Biochemist: The target is a bacterial rubrerythrin diiron-binding domain-containing protein: MNVLEFAINMENDGEKYYREQAELNRDNGLFVVCSMLADDEKNHAALLKSRYENRVFDLGEGSDVNRVGNVFSGLVDVGFYEKELLGQLDFYRLAANRERESVVLYSEMLEEAKVVREKEGSRDVLLFEFLIGQEEEHLRVLEELVKLLTHAEDWVENAEFGNREPY

The starting nanobody, numbered sequentially along its chain, is: EVQLVESGGGVVQPGRSLRLSCAASGFTSDYRRIHWVRQAPGKGLEWIGNILGSGLTYYNPSLKSLVTISRDDSTNTLYLQMNSLRAEDTAIYYCARLRLLLTEFVADYWGKGTLVTVSS

Predicted starting complex, target first:
């Protein structure tokens, strides 16, 4: 079985996964975050398909998901107390795990590419280094989102039990 | 040492469901390398899917509506649930550990397989 076919399928599933989540968040800032993640996964699938078909591909600059930092600040105001957003926590935990597994796969592919003859391997090295960097940035975004939602969940629970505020 | 043992095969009528098991030993946390594959009579190997350490599953797109893969970490067992079985699903079903060699997944360990026959 070809590893590039597996990776293309993985990225296509990832695009669908994030696209569906974006629709659930059409009315809040997570629409932007999930749509950017979906667009990146779509681009990753296209790059891998071009490599699989031995076509020329251009890595470009990729999406800078760090530019969504202002969205996270706004989510504190909107999503902090909303039950539906807190109910999404398991999705973002699973999404972070998806990105970790992608990093593992592309890291293995990178190491295999390094042992191929230098000329052929250096194009694949650049491809897999790019994909690893992209998935690591996705992981950071998702880990921050999980932390944000977990903190909001703890705050609500403490308030409901009538405990003294720890502030 | 790695050991993979499939079970649960047999004769089943079309439209019915069947759950296969793969008991793995010799590696406890490396499920992401264990894949389900099948071989129909006179055909090549067909990849079915896998399950990652995170619980995330990947499937052959042509089989996605037929199958569900799950695992039980406490017994180190993987499952393949197959639904709405058809005669063309008659095959030997294997679990295999795949490793990366260049751009190919290659099996370095195979189970003996379990035969599934779908016939009326």
């Amino acid at each position: 079985m070809n590893v590039l076919e597996f990776a293309i399928n993985m990225e296509n599933d990832g695009e669908k996964y994030y696209r569906e989540q974006a629709e659930l968040n059409r009315d809040n800032g997570l629409f932007v975050v999930c749509s950017m993640l979906a667009d990146d996964e779509k681009n990753h699938a296209a790059l891998l398909k071009s490599r699989y078909e031995n076509r020329v591909f251009d890595l470009g600059e990729g999406s800078d998901v760090n530019r969504v930092g202002n969205v996270f600040s706004g989510l504190v105001d909107v999503g902090f107390y909303e039950k539906e957003l807190l109910g999404q926590l398991d999705f973002y935990r699973l999404a972070a795990n998806r990105e970790r597994e992608s990093v593992v796969l592309y890291s293995e592919m990178l190491e295999e590419a390094k042992v191929v003859r230098e000329k052929e391997g250096s194009r694949d090295v650049l491809l897999f280094e790019f994909l690893i960097g992209q998935e690591e940035e996705h992981l950071r975004v998702l880990e921050e989102l999980v932390k944000l939602l977990t903190h909001a969940e703890d705050w609500v629970e403490n308030a409901e039990f009538g405990n003294r505020e720890p502030y | 040492e790695v050991q993979l043992v499939e079970s649960g095969g047999g004769v089943v009528q079309p439209g019915r469901s069947l759950r296969l098991s793969c008991a793995a030993s010799g590696f406890t946390s490396d499920y992401r390398r264990i894949h389900w594959v099948r071989q129909a009579p006179g055909k090549g190997l067909e990849w079915i899917g896998n399950i990652l350490g995170s619980g995330l599953t990947y499937y052959n797109p042509s089989l996605k509506s037929l199958v569900t893969i799950s695992r039980d970490d406490s017994t180190n067992t993987l499952y393949l649930q197959m639904n709405s079985l058809r005669a063309e699903d008659t095959a030997i079903y294997y679990c295999a550990r795949l490793r990366l060699l260049l751009t190919e997944f290659v099996a370095d360990y195979w189970g003996k397989g379990t035969l599934v026959t779908v016939s009326s």

Structural biologist: All the structures and outcomes here are model predictions, not experimental measurements.

Biochemist: After R32N, in CDR1, how well does the nanobody bind?

Structural biologist: It is predicted to bind about as well as before, so the starting design remains the parent. A long, positive side chain becomes short and neutral, but neither version can be placed reliably on the target, leaving no contacts to interpret.

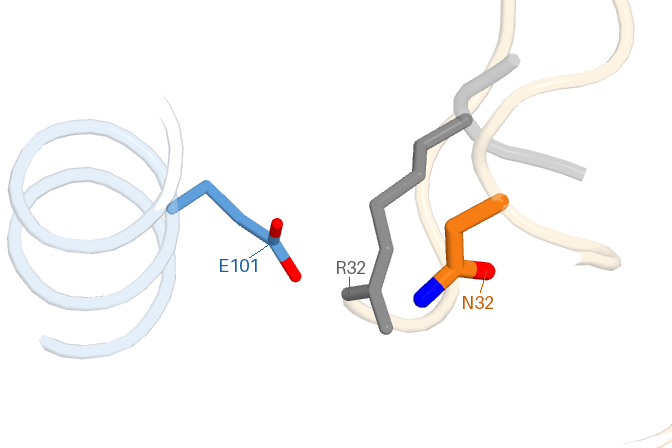
Binder mutation R32N is shown with the old side chain in gray, the new one in orange and target E101 in blue. These views use one predicted model apiece and draw its polar contacts as dashes; the description keeps to bonds found in a majority of the models.

Biochemist: Is complex formation favored or disfavored by F105I, in CDR3?

Structural biologist: Disfavored, according to the prediction, so F105 stays. Isoleucine keeps the position hydrophobic but lacks the flat aromatic ring. Size or shape may matter, although the binding geometry is still too uncertain to say why.

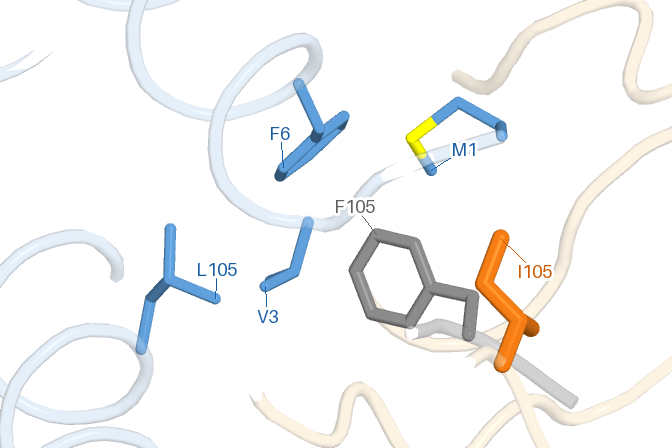
Binder mutation F105I is shown with target M1, V3, F6 and L105.

Biochemist: Would L100I, also in CDR3, make it bind any differently from the parent?

Structural biologist: Yes, it is predicted to bind far more strongly, and this variant becomes the parent. The complex now has a well-defined arrangement, with I100 resting against the target's helical residues V3 and E112. Isoleucine branches closer to the backbone than leucine and may shape the loop differently, but there are no reliable earlier contacts for comparison.

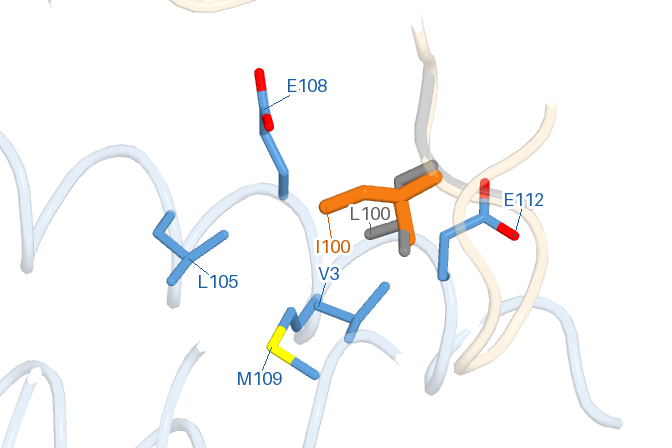
Binder mutation L100I is shown with target V3, E108, M109 and E112.

Biochemist: How well does it bind after T103H, further along that loop?

Structural biologist: Less well, by prediction, so the parent stands. Both residues make a backbone-to-backbone hydrogen bond with target V3 and lie against target L4. Histidine adds a hydrogen bond to target D124, while binder P61 loses contact with target N9. An added hydrogen bond need not be a net gain, since polar groups must shed water to form it.

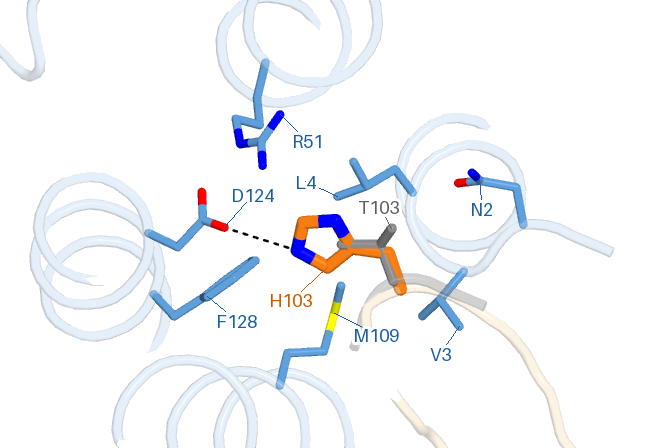
Binder mutation T103H is shown with target V3, L4 and D124.

Biochemist: Does T103D/F105W favor or disfavor the complex?

Structural biologist: The pair is predicted to disfavor it and is dropped. D103 keeps threonine's contacts and adds a backbone hydrogen bond with target N2, but puts a charge beside the hydrophobic target L4. W105 still meets target V3 and F6 and hydrogen-bonds to the backbone of target M1, yet no longer packs against that methionine. Elsewhere, binder I100 gains target E108 and binder P61 loses target N9. Either mutation could be responsible.

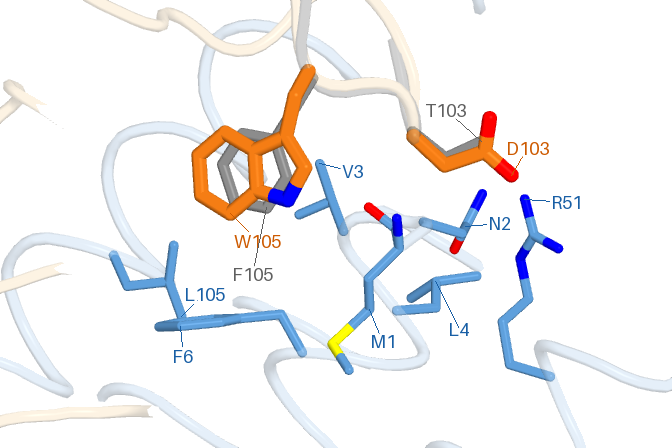
Binder mutations T103D/F105W are shown with target M1, N2, V3, L4 and F6.

Biochemist: Would N50D/Y58S/L101H, spanning CDR2 and CDR3, change binding?

Structural biologist: Yes, computed binding is far weaker, and none is kept. Y58 lies against F6 and M10 on a target helix, whereas serine makes no lasting contact. N50 also rests on target F6, which aspartate only grazes. Position 101 hardly reaches target E112 either way. Despite some new packing elsewhere, binder R33 loses its salt bridge to target E108, and binder T103 leaves target L4. Uncovering the hydrophobic patch at target F6 and M10 is a plausible cause.

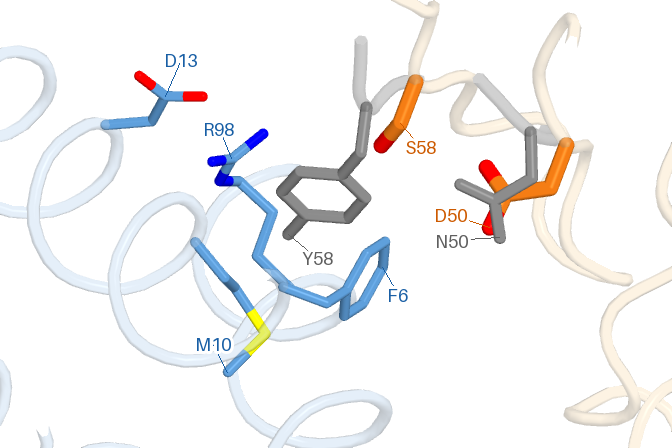
Binder mutations N50D/Y58S are shown with target F6, M10, D13 and R98.

Biochemist: After L102G/T103L in CDR3, how well does it bind?

Structural biologist: Better than before in the prediction, making this the new parent. Glycine preserves the backbone hydrogen bond with target E112, so that bond needs no leucine side chain. L103 retains the contacts with target V3 and L4 and also reaches target F128, while binder E104 settles against target N2. Leucine seems suited to these hydrophobic neighbors, though its effect cannot be separated from glycine's.

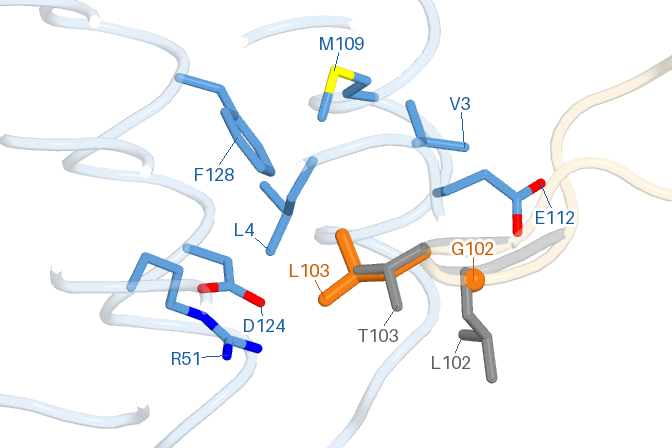
Binder mutations L102G/T103L are shown with target V3, L4, E112 and F128.

Biochemist: Is complex formation favored or disfavored by S54N/F105I?

Structural biologist: Strongly disfavored in the model, so the parent is unchanged. In CDR2, S54's hydrogen bond to target E101 gives way to packing against target N97 and E101. I105 keeps the backbone bond with target M1 but contacts target N2 in place of F6, and binder E104 loses its hold on N2. The result agrees with F105I alone, although S54N may contribute.

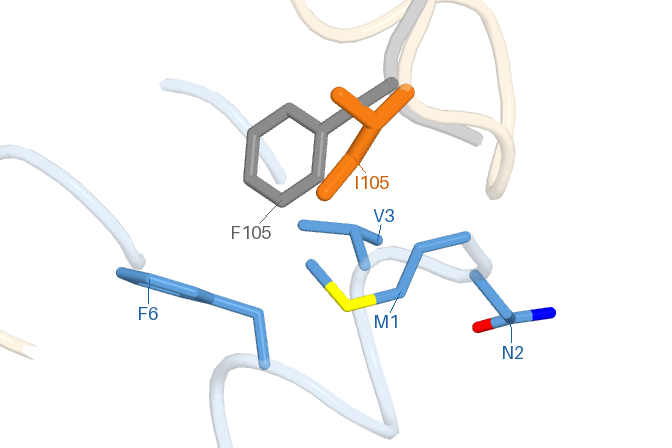
Binder mutation F105I is shown with target M1, N2, V3 and F6.

Biochemist: Would G53D/L56F/Y59S, all in CDR2, bind differently from the parent?

Structural biologist: Yes, it is expected to bind more strongly, and all three carry forward. F56 keeps leucine's contact with target R98 and exchanges target L94 for Y17, an aromatic partner. S59 makes a backbone hydrogen bond with target N9, where tyrosine had no stable contact. D53 gains a backbone hydrogen bond with target E101, although it brings like charges together. The gains presumably outweigh that repulsion, but the credit belongs to the set.

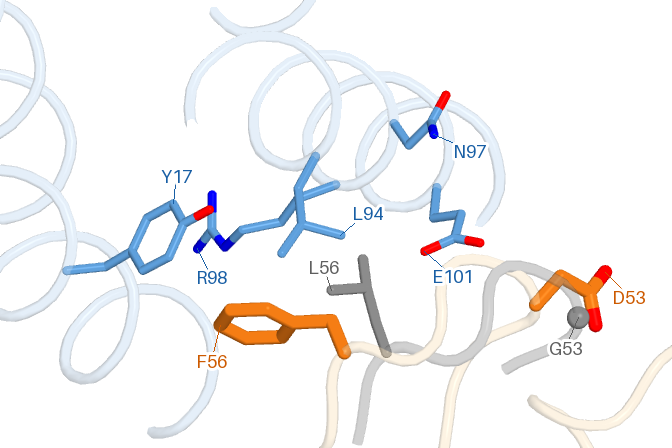
Binder mutations G53D/L56F are shown with target Y17, L94, R98 and E101.

Biochemist: How well does it bind after D53R/G102N?

Structural biologist: Far less well, by prediction, and both are discarded. R53 keeps the backbone bond with target E101 and removes the charge conflict, so its contacts do not explain the decline. N102 loses the backbone bond with target E112 and only brushes that residue and target V116. Glycine may allow a loop shape that asparagine disturbs.

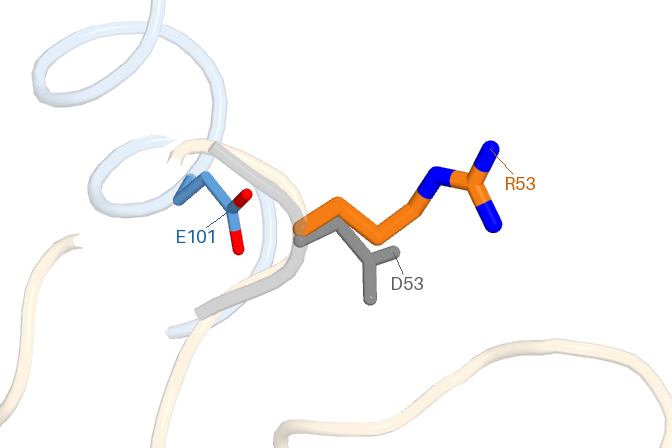
Binder mutation D53R is shown with target E101.

Biochemist: Does L103F/E104M, in CDR3, favor or disfavor the complex?

Structural biologist: It is computed to disfavor it, so the parent stays. F103 keeps target V3 and F128 but gives up target L4 and the backbone bond with N2, lying instead against target M109, E112, A113 and D124. M104 touches target M1 and N2 without glutamate's hydrogen bond to N2. The broader packing apparently fails to replace those interactions near the target's N-terminus.

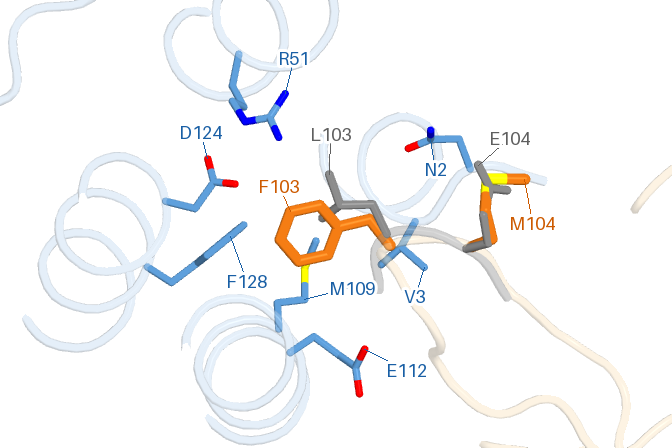
Binder mutations L103F/E104M are shown with target N2, M109, E112, D124 and F128.

Biochemist: Would R32V/F56E make any difference to binding?

Structural biologist: Yes, predicted binding is much weaker, and neither is retained. In this parent, R32 forms a salt bridge with target E108, while valine finds no steady partner. E56 forms a salt bridge with target R98 and touches target L94, but loses target Y17. Binder R33 picks up target E108, and binder L103 loses its backbone bond with target N2. The new ion pairs seem poor compensation, though either mutation could dominate.

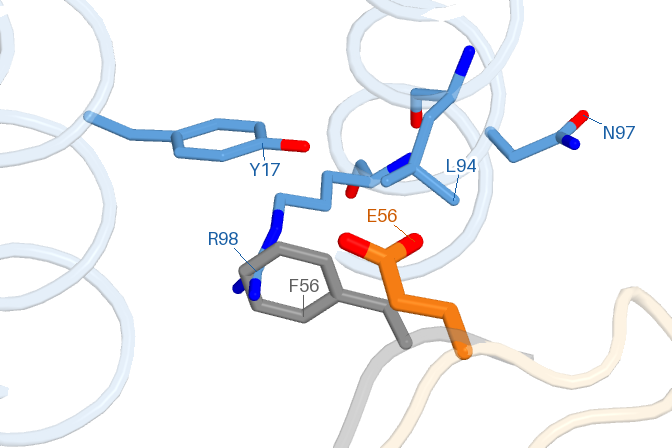
Binder mutation F56E is shown with target Y17, L94 and R98.

Biochemist: After S54H/Y58F/L103Y, how well does it bind?

Structural biologist: Less well than the parent in the model, so it is set aside. H54 hydrogen-bonds to target N97 instead of E101. F58 still covers target F6 and M10 but, lacking the hydroxyl, loses the hydrogen bond to target R98, along with contact to target D13. Y103 hydrogen-bonds to target D124 and, like phenylalanine, leaves target L4. Binder S59 also loses its bond with target N9, so no single cause stands out.

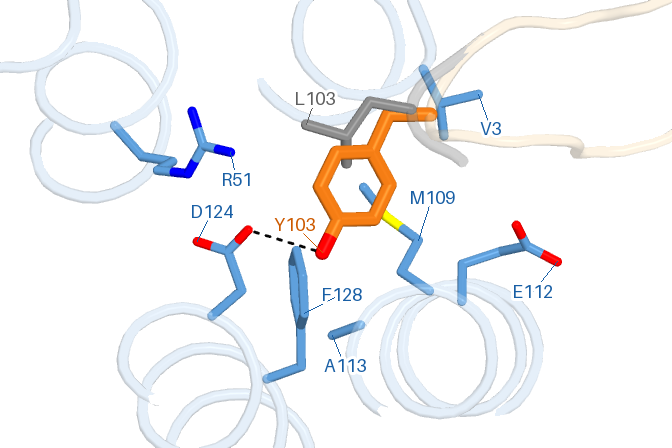
Binder mutation L103Y is shown with target V3, E112, A113, D124 and F128.

Biochemist: Is complex formation favored or disfavored by L52N, in CDR2?

Structural biologist: Neither; it is predicted to be essentially unaffected, and L52 stays. Both side chains lie against target E101, and asparagine adds a hydrogen bond to it. That bond may simply repay the cost of displacing water.

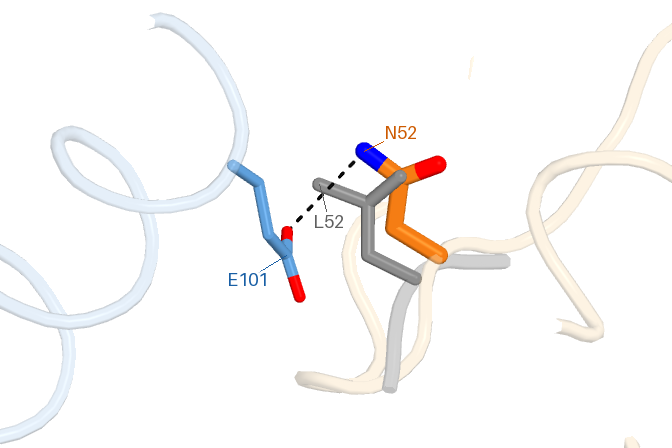
Binder mutation L52N is shown with target E101.

Biochemist: Would S54G leave it binding any differently?

Structural biologist: No, computed binding is about the same, and the parent keeps serine. Glycine loses the hydrogen bonds with target E101 and only skims target L94 and N97, while binder D53 gains a backbone bond with N97. That may compensate, or serine's bonds may be worth little. Their loss alone is therefore an unlikely explanation for the variants containing S54N or S54H.

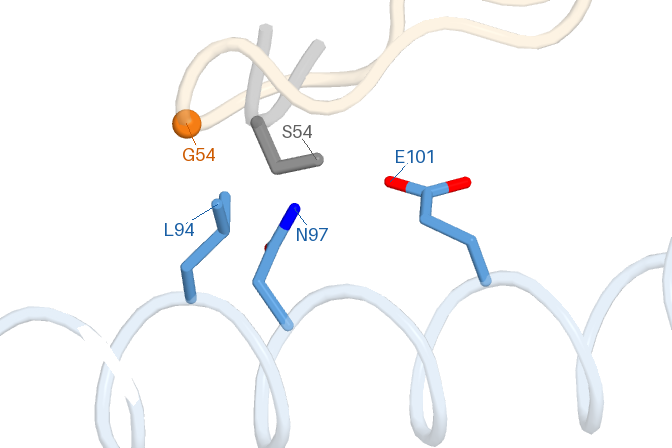
Binder mutation S54G is shown with target L94, N97 and E101.

Biochemist: How well does it bind after D53S/I100L?

Structural biologist: It is expected to bind less well, so neither carries forward. S53 keeps the backbone bond with target E101 without the repulsion. L100 keeps target V3 and E112 and adds target E108 and M109. These contacts do not account for the decline, but it fits the earlier preference for isoleucine at 100.

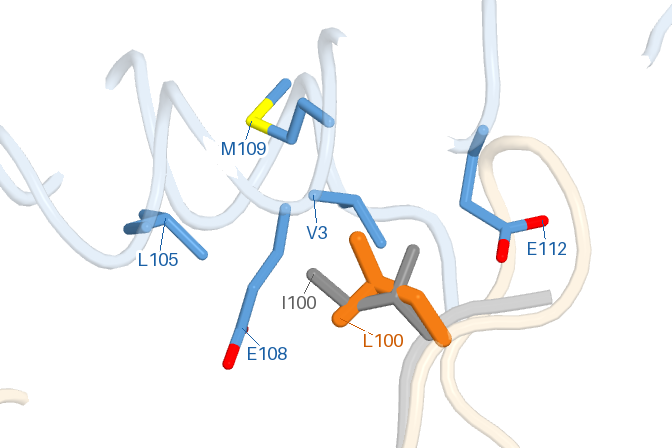
Binder mutation I100L is shown with target V3, E108, M109 and E112.

Biochemist: Does R32Q/G102I favor or disfavor the complex?

Structural biologist: It is predicted to disfavor it strongly, and the parent stands. Q32 loses the salt bridge with target E108 and scarcely reaches target E101 and V104. I102 keeps the backbone bond with target E112 and adds packing against target V116, but binder L103 loses its bond with target N2, and binder P61 leaves target N9. The lost charge, a less accommodating loop or both could be responsible.

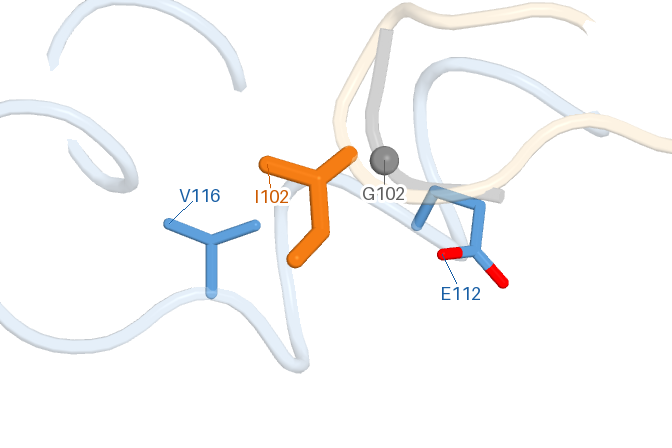
Binder mutation G102I is shown with target E112 and V116.

Biochemist: Which design ranks best overall?

Structural biologist: The one carrying G53D/L56F/Y59S/I at position 100 from L100I, together with L102G/T103L. It has a confidently modelled interface and is predicted to bind far better than the start. Its sequence is: EVQLVESGGGVVQPGRSLRLSCAASGFTSDYRRIHWVRQAPGKGLEWIGNILDSGFTYSNPSLKSLVTISRDDSTNTLYLQMNSLRAEDTAIYYCARLRILGLEFVADYWGKGTLVTVSS

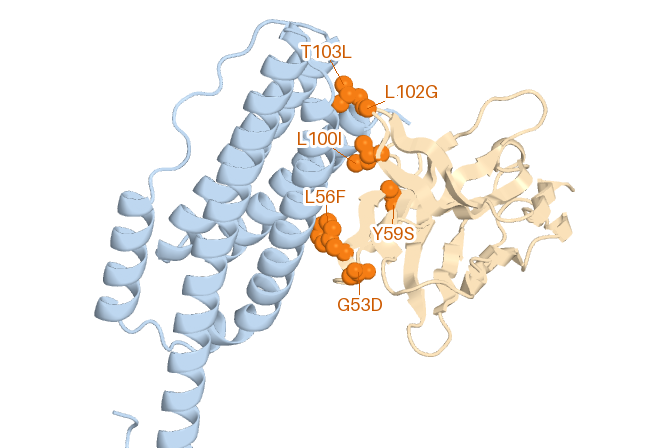
The whole final complex is shown with the target in pale blue, the binder in pale orange and the side chains that differ from the start as orange spheres.

Biochemist: What does this target want from a binder?

Structural biologist: The predictions favor a CDR3 that hydrogen-bonds to the backbone at the target's N-terminus and surrounds it with well-fitted hydrophobic side chains. That means isoleucine at 100 against target V3 and E112, leucine at 103 against target L4 and F128, and phenylalanine at 105 against target V3 and F6. Single mutations support I100 and F105, whereas the case for L103, a flexible G102 and a hydrogen-bonding E104 rests on combinations.

In CDR2, they favor aromatics, again judging from combined mutations: F56 against target Y17 and R98, and Y58 over target F6 and M10. Framework W47 also covers target M1 and F6, and salt bridges join binder R32 to target E108 and binder K64 to target D13, though W47 and K64 are never varied. Position 52 tolerates asparagine, and 54 tolerates glycine.

The predictions lean against larger residues at 102, histidine, aspartate or aromatics at 103, and removing the rings at 56, 58 or 105. Extra hydrogen bonds or salt bridges do not reliably improve predicted binding, particularly when existing packing is lost.